# Mutations at an antibody interface with a BlaI/MecI/CopY family regulator

The starting design was an antibody Fv that sat across a helical face and the adjoining strands of its target, a BlaI/MecI/CopY family transcriptional regulator from Reichenbachiella sp.

Target sequence: MNAQELNKRERQILDIIYQLHEASVQEVVDRIADAPSYNAIRVTMYLLENKGFLIHRREGAKYIFKAKKAKTEAGNSALDHILVTFFEGSIPKLVNSLMGSSSKNLSKQELKELEALIEKKKKQENNQS

Starting design: VH: QVQLQQSGAELVKPGASVKLSCKASGYTFTDYFMYWVKQRPGQGLEWIGEIFPANGNTNFNEKFKSKATLTVDKSSSTAYMQLSSLTSEDSAVYYCTRGDDSGYWGQGTLVTVSA VL: DIQMTQSPASLSVSVGETVTITCRASENIYKNLAWYQQKQGKSPQLLVYAADNLEDGVPSRFSGSGSGTQYSLKINSLQSEDFGSYYCQHYIGDVHTFGGGTKLEIK

Modelled complex:
Amino acid sequence: MNAQELNKRERQILDIIYQLHEASVQEVVDRIADAPSYNAIRVTMYLLENKGFLIHRREGAKYIFKAKKAKTEAGNSALDHILVTFFEGSIPKLVNSLMGSSSKNLSKQELKELEALIEKKKKQENNQS
Amino acid sequence: QVQLQQSGAELVKPGASVKLSCKASGYTFTDYFMYWVKQRPGQGLEWIGEIFPANGNTNFNEKFKSKATLTVDKSSSTAYMQLSSLTSEDSAVYYCTRGDDSGYWGQGTLVTVSA
Amino acid sequence: DIQMTQSPASLSVSVGETVTITCRASENIYKNLAWYQQKQGKSPQLLVYAADNLEDGVPSRFSGSGSGTQYSLKINSLQSEDFGSYYCQHYIGDVHTFGGGTKLEIK
């Protein structure tokens, strides 16, 4: 999905739909503090679909919207943006920042899992050489 | 100033089709739904359906799904409703209205179906 | 589709009386309900949106209330210009329906 500028409300709605997996207009309205009118949210969701960010199915008298792009693919795109914008494309700098936070303590099991991933990556590079 | 200007009265024969227009001005036509409403003489309001001009998507009251066809011309900011296979039950005033709970209505178009 | 049951179908009342018109929806409409007034030979005019928000320029003797499936329009101290027809409409989902209407007539 090509990057298009989304305004604040459009981004908010898209993020809510990623969290809910699928949603009616009312379900999106319920997740917004100080929501604008139902019809304002409905129009924005139709515009997001027109821009290629949402698809729908009909369920009775209403649309149920979901993201066109898979949650994992959208998450990977967001990570790439953060990596480039704030960490100069350096994965070690990103990881160091995450591990340096007092709220991001890794368990022993998580450390083992990370070690396994690093070893798997090293094997992939050795097989190519 | 938002305005919805509807086409003039129609006198048509049973079995024919008619195409009604609703020209919008004073707002961004593609940012709002357009609803259509029927009112037979001395009777209440019936919601027919809606169109989203940005992409042409439509939703209908099931009663009208085979009767009405909704289209738009974005370049002229005009919405259209075509009524097919007309009968005397289709004799009514037809309104267009902007579907954002803001209360903008056209003046109505009288359709009279007479043999 | 969500069905709207509006009552009463007609009322015969005097100037100065208080009137209550009700609408019942067949399922929760989350306050997505409007009230319209229609005078003979004219387009409907919005009175109330979002169940209880008065449209600009509408006299304060009108008020809307309700939630869930039950909604009301109240007219305090009825005036001669208030006679006409009244309609509720829900606007949740992609099919929006009107109530059957209430004809308000002078006694």
């Amino acid at each position: 999905m090509n990057a298009q500028e989304l305004n604040k409300r459009e981004r908010q709605i898209l993020d809510i739909i990623y969290q809910l997996h699928e949603a009616s207009v009312q379900e999106v309205v319920d997740r917004i503090a100080d929501a604008p009118s139902y019809n304002a949210i409905r129009v924005t969701m139709y515009l997001l679909e027109n821009k290629g960010f949402l698809i729908h199915r009909r369920e009775g008298a209403k649309y149920i919207f979901k993201a066109k792009k898979a949650k994992t693919e959208a998450g990977n795109s967001a990570l790439d943006h953060i990596l480039v914008t704030f960490f100069e494309g350096s994965i070690p700098k990103l990881v160091n920042s995450l591990m340096g936070s007092s709220s991001k303590n890794l368990s022993k099991q998580e450390l083992k899992e990370l070690e396994a991933l690093i070893e798997k990556k090293k094997k992939q590079e050795n097989n190519q050489s | 100033q938002v305005q919805l200007q509807q086409s003039g009265a129609e006198l048509v024969k049973p079995g024919a089709s008619v195409k009604l227009s609703c020209k919008a001005s004073g707002y961004t036509f593609t940012d709002y739904f357009m609803y259509w409403v029927k009112q037979r003489p001395g009777q209440g309001l019936e919601w027919i359906g809606e169109i989203f001009p940005a992409n042409g998507n439509t939703n209908f009251n099931e009663k009208f799904k085979s009767k009405a066809t909704l289209t738009v011309d974005k370049s002229s900011s005009t919405a259209y409703m075509q009524l097919s296979s007309l009968t005397s039950e289709d004799s009514a005033v037809y309104y267009c209205t902007r579907g954002d709970d803001s209360g903008y209505w056209g003046q109505g178009t009288l359709v009279t179906v007479s043999a | 589709d969500i069905q709207m049951t509006q009552s009463p179908a007609s009322l015969s009342v005097s100037v100065g009386e208080t009137v209550t018109i009700t609408c019942r929806a067949s399922e929760n409409i989350y306050k997505n309900l409007a009230w319209y007034q229609q005078k003979q030979g004219k387009s409907p005019q919005l009175l109330v949106y979002a169940a209880d928000n008065l449209e600009d320029g509408v006299p304060s003797r009108f008020s809307g209330s309700g939630s869930g499936t039950q909604y009301s329009l109240k007219i305090n101290s009825l005036q001669s210009e208030d006679f006409g027809s009244y309609y509720c409409q829900h606007y949740i989902g992609d099919v929006h329906t009107f109530g059957g209407g209430t004809k308000l007539e002078i006694k």

All structures and binding effects described here came from computational prediction, not from experiments. Antibody residues carry the prefix HC (heavy chain) or LC (light chain) and are numbered sequentially along each chain; residues without a prefix belong to the target.

HC F33 and HC F52 together covered the helical residues R42, V43, Y46 and L47, while HC E50 and LC D94 formed salt bridges with R42. HC N59 hydrogen-bonded to Y46 and R58, and the backbones of LC D94 and LC V95 paired with that of A61 in a target loop. LC Y30, LC N32 and LC I92 lay against a patch formed by Q26 and Y38. Each trial mutated the best design so far, called the template, and was compared with it.

## 1. HC F52Y

HC F52Y gave a far poorer predicted binder. The CDR-H2 phenylalanine had rested against V43, Y46 and L47, whereas the tyrosine variant could not be placed reliably. A hydroxyl may be costly to bury against this largely nonpolar patch.

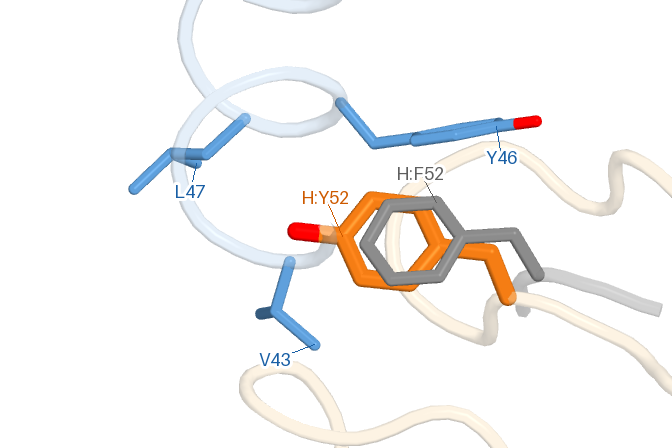
HC F52Y, with the old side chain in gray, the new one in orange and target residues V43, Y46 and L47 in blue. In every panel, a dashed line is a polar contact in that particular model; the text follows the consensus of the predictions, so the two can differ.

## 2. HC T58L

HC T58L, in CDR-H2, was expected to reduce affinity. Threonine had only grazed R58 and Y63, and no dependable binding mode emerged with leucine. Such marginal contacts did not explain the loss.

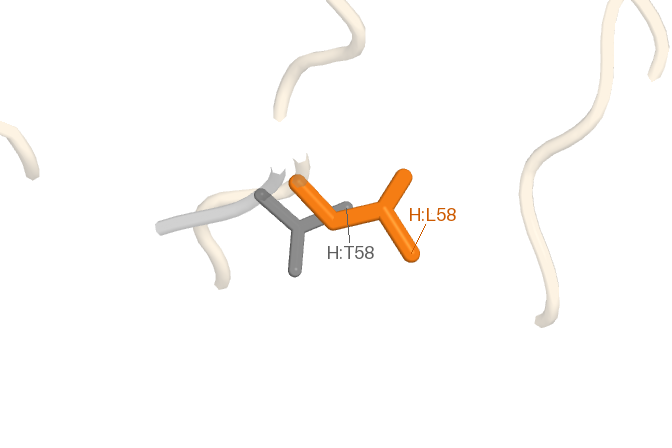
HC T58L, with no target residue near enough to be drawn.

## 3. HC F33Y

With HC F33Y, the design was expected to be a much weaker binder. The original CDR-H1 ring lay against R42, V43 and Y46, and the variant's position on the target was uncertain. The site may have offered neither room nor a hydrogen-bond partner for the added hydroxyl.

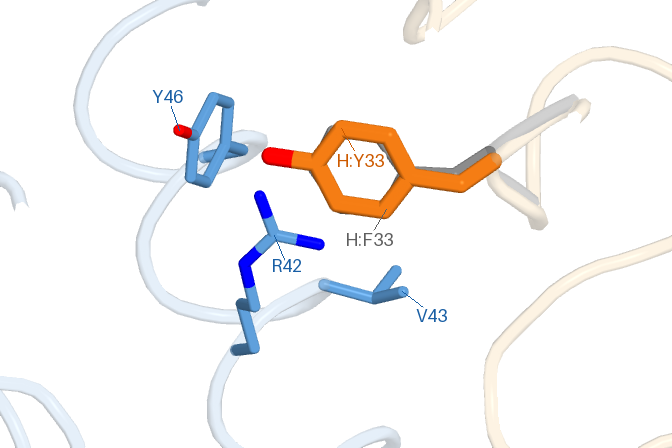
HC F33Y laid onto the earlier design's pose, with target residues R42, V43 and Y46.

## 4. LC Y91W

The CDR-L3 mutation LC Y91W produced a poorer predicted binder. Tyrosine had lightly touched Y38 and N39; tryptophan brushed only Y38. The HC G99 backbone gained a hydrogen bond to N39, but LC I92 lost its packing against Q26, as did LC V95 against A61. The larger ring may have nudged its loop out of place.

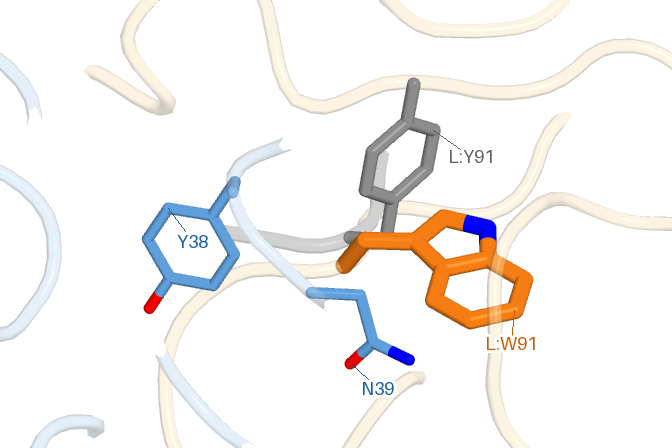
LC Y91W beside target residues Y38 and N39.

## 5. HC G99T

HC G99T left predicted affinity about the same, and the template was retained. Like glycine, threonine at this CDR-H3 position made only glancing contact with N39. HC D101 gained a hydrogen bond to S37 and LC Y91 settled against N39, but these additions brought no clear benefit.

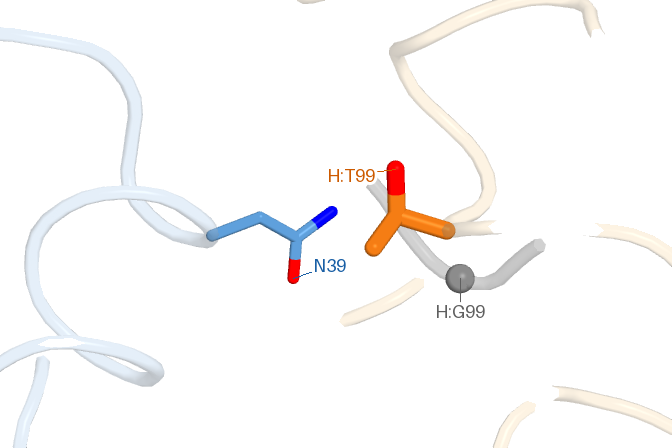
HC G99T beside target residue N39.

## 6. LC D94F

LC D94F yielded a comparable predicted binder and was not carried forward. The CDR-L3 aspartate's salt bridge to R42 disappeared, along with its hydrogen bonds to Y46 and the Y63 backbone. Phenylalanine kept the backbone bond to A61 and lay against R58, A61, K62 and Y63.

Elsewhere, HC N59 lost its bond to R58, LC V95 lost its packing against A61, and HC K65 came near the like-charged R58. The ring's broader packing plausibly offset these costs, with HC E50 still pairing with R42.

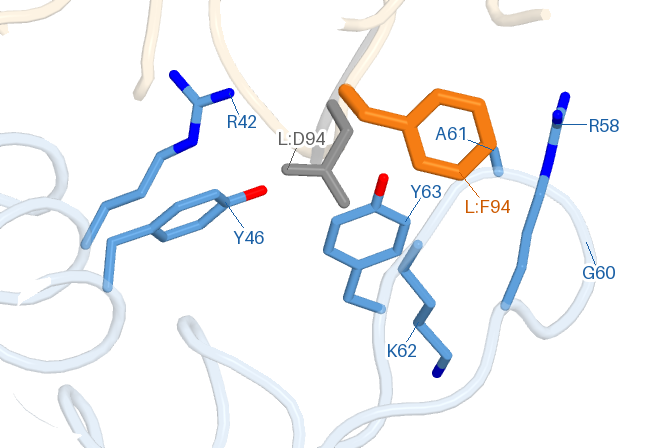
LC D94F among target residues R42, Y46, R58, G60, A61, K62 and Y63.

## 7. LC I92L

LC I92L was expected to enhance affinity, and the variant became the template. Isoleucine had contacted Q26 and Y38, whereas leucine engaged only Y38, and neighboring LC Y91 now sat firmly against Y38 and N39. Leucine is equally large but branches farther from the backbone, which may have let CDR-L3 fit the helix more closely.

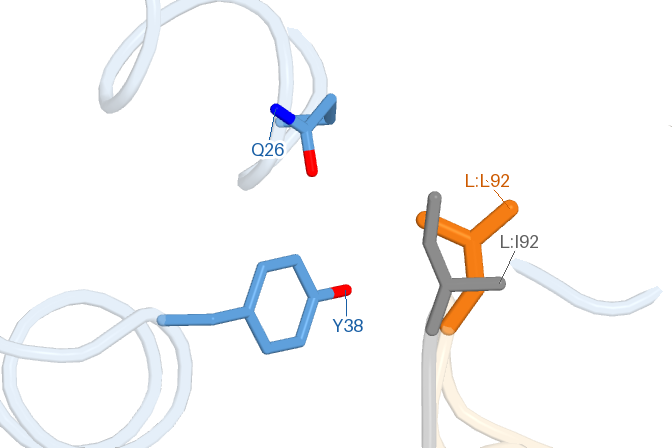
LC I92L beside target residues Q26 and Y38.

## 8. HC F33Y

HC F33Y, repeated on the template carrying LC I92L, was again expected to reduce affinity sharply. Phenylalanine's fit against R42, V43 and Y46 gave way to a complex that could not be modelled with confidence. The repeat suggested a local intolerance of the hydroxyl that the light-chain change did not relieve.

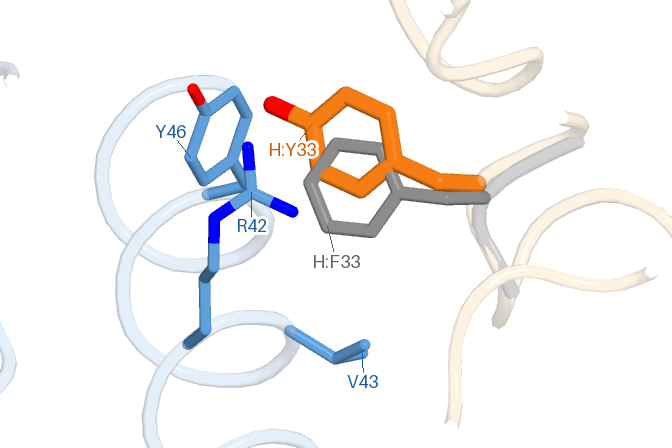
HC F33Y superimposed on the earlier design's pose, near target residues R42, V43 and Y46.

## 9. HC E50K

The charge reversal HC E50K made a far poorer predicted binder. The CDR-H2 glutamate had formed a salt bridge with R42, and the lysine variant had no reliable placement. Lysine would both remove that pairing and bring a positive charge toward the arginine, a likely source of the penalty.

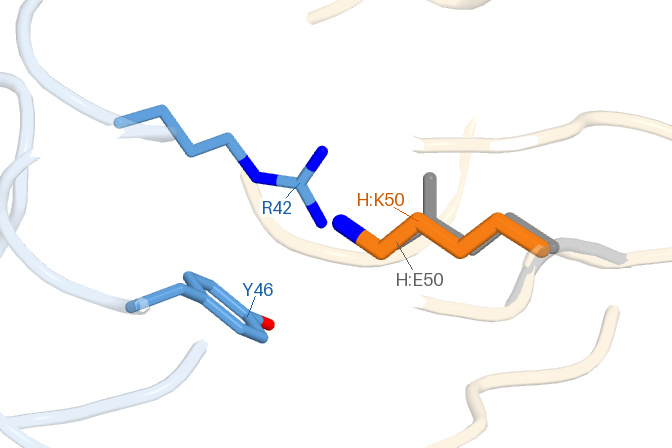
HC E50K laid onto the earlier design's pose, with target residues R42 and Y46.

## 10. LC N32F

The LC N32F variant was expected to be a much weaker binder. In CDR-L1, asparagine had hydrogen-bonded to Q26 while resting against Y38; with phenylalanine, the binding mode was unresolved. The ring cannot supply that hydrogen bond and may also have been too bulky for the space.

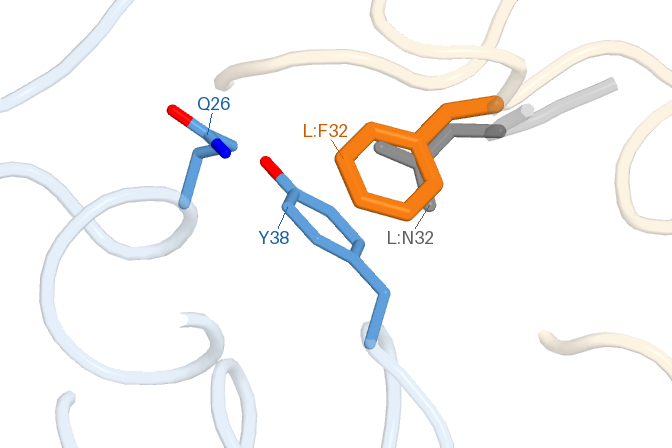
LC N32F beside target residues Q26 and Y38.

## 11. LC L92F

LC L92F was expected to reduce affinity, so leucine stayed. Phenylalanine retained the contact with Y38 and also reached Q26, as isoleucine had. Since both fared worse than leucine, side-chain shape probably mattered more here than reaching additional target residues.

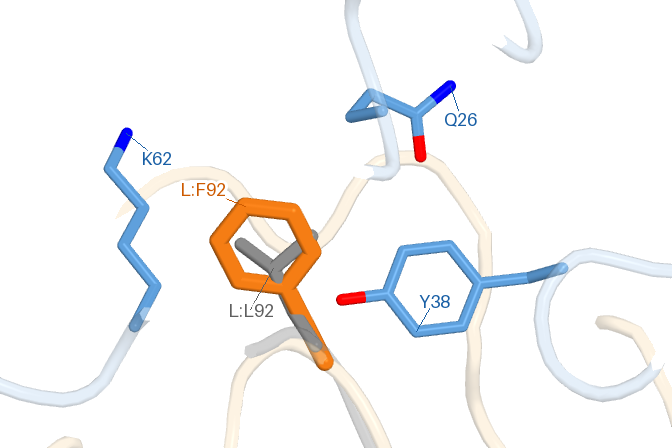
LC L92F with target residues Q26, Y38 and K62.

## 12. LC G93E

After LC G93E, predicted affinity was essentially unchanged, and the mutation was not adopted. In the template, this CDR-L3 glycine made backbone hydrogen bonds to Y38 and R42. Glutamate kept the bond to Y38, lost that to R42 and added packing against A61 and K62, apparently an even trade. No salt bridge formed with K62.

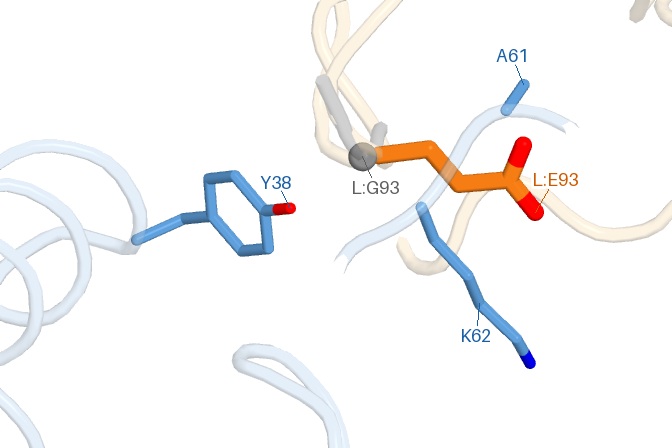
LC G93E with target residues Y38, A61 and K62.

## 13. LC Y91I

LC Y91I resulted in a far poorer predicted binder. Where tyrosine had pressed against Y38 and N39, isoleucine scarcely reached them, and LC V95 lost its backbone hydrogen bond with A61. Tryptophan had also disturbed contacts farther along CDR-L3, suggesting that tyrosine's size and shape helped position the whole loop.

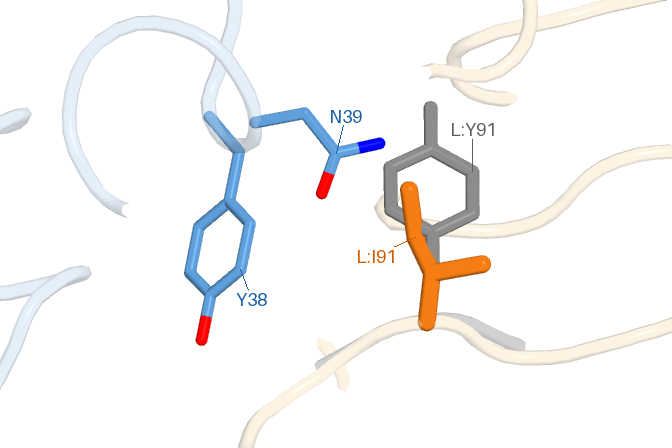
LC Y91I beside target residues Y38 and N39.

## 14. LC G93N

With LC G93N, the design was expected to be a stronger binder, and the mutation joined LC I92L in the template. Asparagine preserved the backbone bond to Y38 and leaned against K62, although glycine's bond to R42 was absent from this model. Glutamate had also reached K62, so that contact alone did not explain the gain. A shorter, neutral side chain may have suited the loop better.

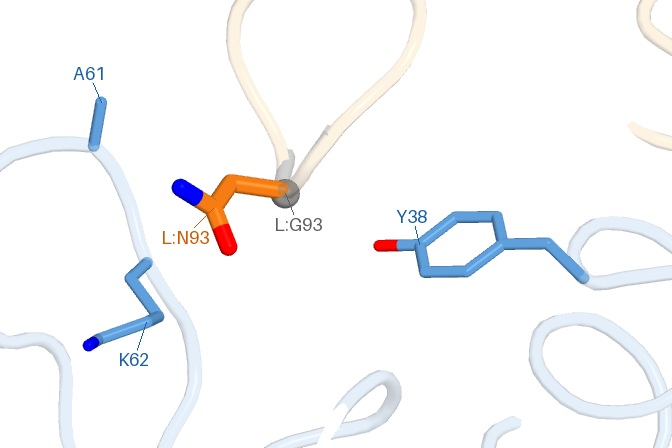
LC G93N with target residues Y38, A61 and K62.

## 15. HC N55S

HC N55S gave a better predicted binder and was added to the template. The CDR-H2 asparagine had only skimmed Y46 and N50. Serine fitted against N50, and nearby HC N57 gained a hydrogen bond to Y63. The smaller side chain may have allowed the loop to sit closer to the target.

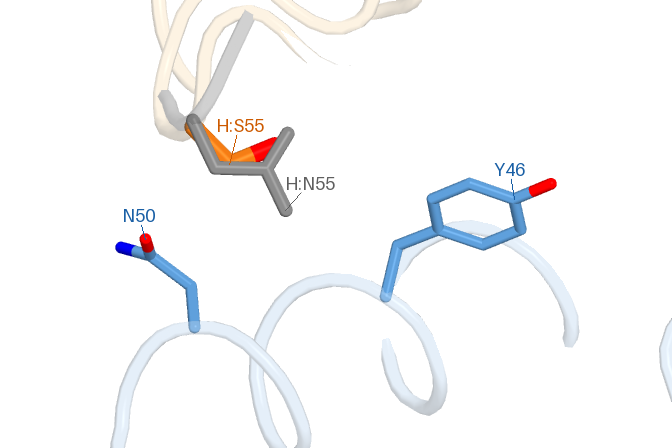
HC N55S beside target residues Y46 and N50.

## 16. HC F52Y

HC F52Y, tried again on the updated template, was expected to reduce affinity greatly. This time the complex could be modelled: tyrosine remained against Y46 and L47 but lost phenylalanine's contact with V43. Accommodating the hydroxyl may have shifted the ring off part of the nonpolar patch.

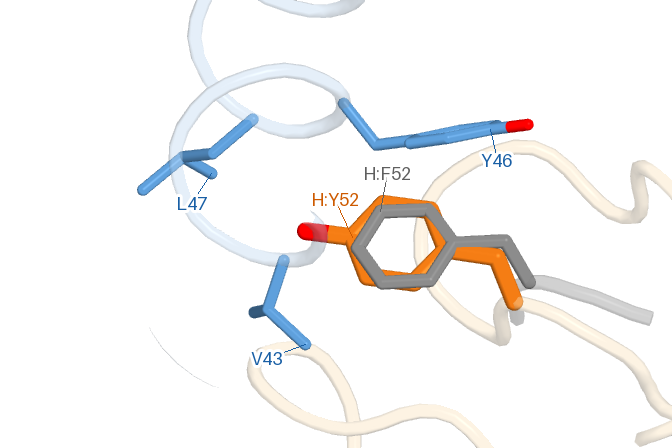
HC F52Y with target residues V43, Y46 and L47.

## 17. HC F52K

The HC F52K variant was expected to be a far weaker binder and was discarded. Without the ring that had covered V43, Y46 and L47, no trustworthy arrangement of the complex was found. Lysine is flexible and charged, and together with the tyrosine results this pointed to a preference for a wholly nonpolar side chain.

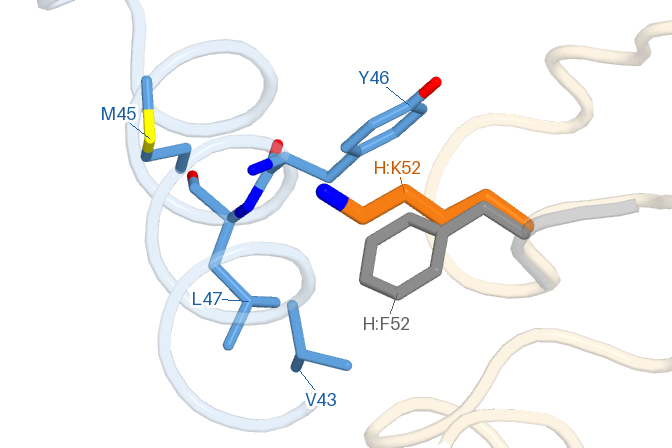
HC F52K laid onto the earlier design's pose, with target residues V43, M45, Y46 and L47.

## Final design

The best design combined LC I92L/G93N with HC N55S and was a far better predicted binder than the starting design.

Final sequence: VH: QVQLQQSGAELVKPGASVKLSCKASGYTFTDYFMYWVKQRPGQGLEWIGEIFPASGNTNFNEKFKSKATLTVDKSSSTAYMQLSSLTSEDSAVYYCTRGDDSGYWGQGTLVTVSA VL: DIQMTQSPASLSVSVGETVTITCRASENIYKNLAWYQQKQGKSPQLLVYAADNLEDGVPSRFSGSGSGTQYSLKINSLQSEDFGSYYCQHYLNDVHTFGGGTKLEIK

Its interface was modelled with confidence and retained the original aromatic contacts and salt bridges. HC N57 and HC N59 hydrogen-bonded to Y63, the HC T58 backbone to R58, and HC D101 to S37 and N39. LC L92 also touched Q26 and the LC N93 backbone bonded to R42, so the earlier loss of those contacts was unlikely to have caused either improvement.

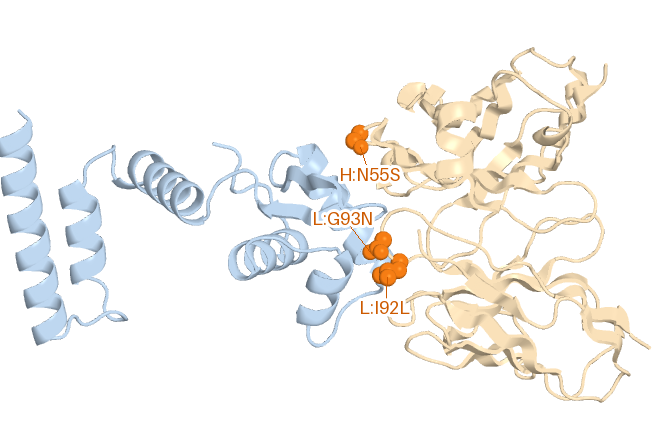
The final complex, with the target in pale blue, the binder in pale orange and side chains that differ from the start as orange spheres.

## What the target wants from a binder

The predictions favored an interface built around the helix bearing R42, V43, Y46 and L47, with phenylalanines at HC 33 and HC 52 and an acidic partner for R42 at HC 50. Around Q26, Y38 and N39, they favored a compact hydrogen-bonding asparagine at LC 32, tyrosine at LC 91 and leucine at LC 92. Small, neutral polar residues did best at LC 93 (asparagine, beside K62) and HC 55 (serine, beside N50). LC 94 accepted aspartate or phenylalanine, both keeping the backbone bond to A61, and HC 99 accepted glycine or threonine.

The predictions argued against adding a hydroxyl to either heavy-chain phenylalanine, placing lysine at HC 50 or HC 52, and replacing the LC 91 ring with isoleucine. They also disfavored the bulkier residues tried at HC 58, LC 32, LC 91 and LC 92. Predicted affinity rose through modest changes in loop fit around an intact aromatic and charged core.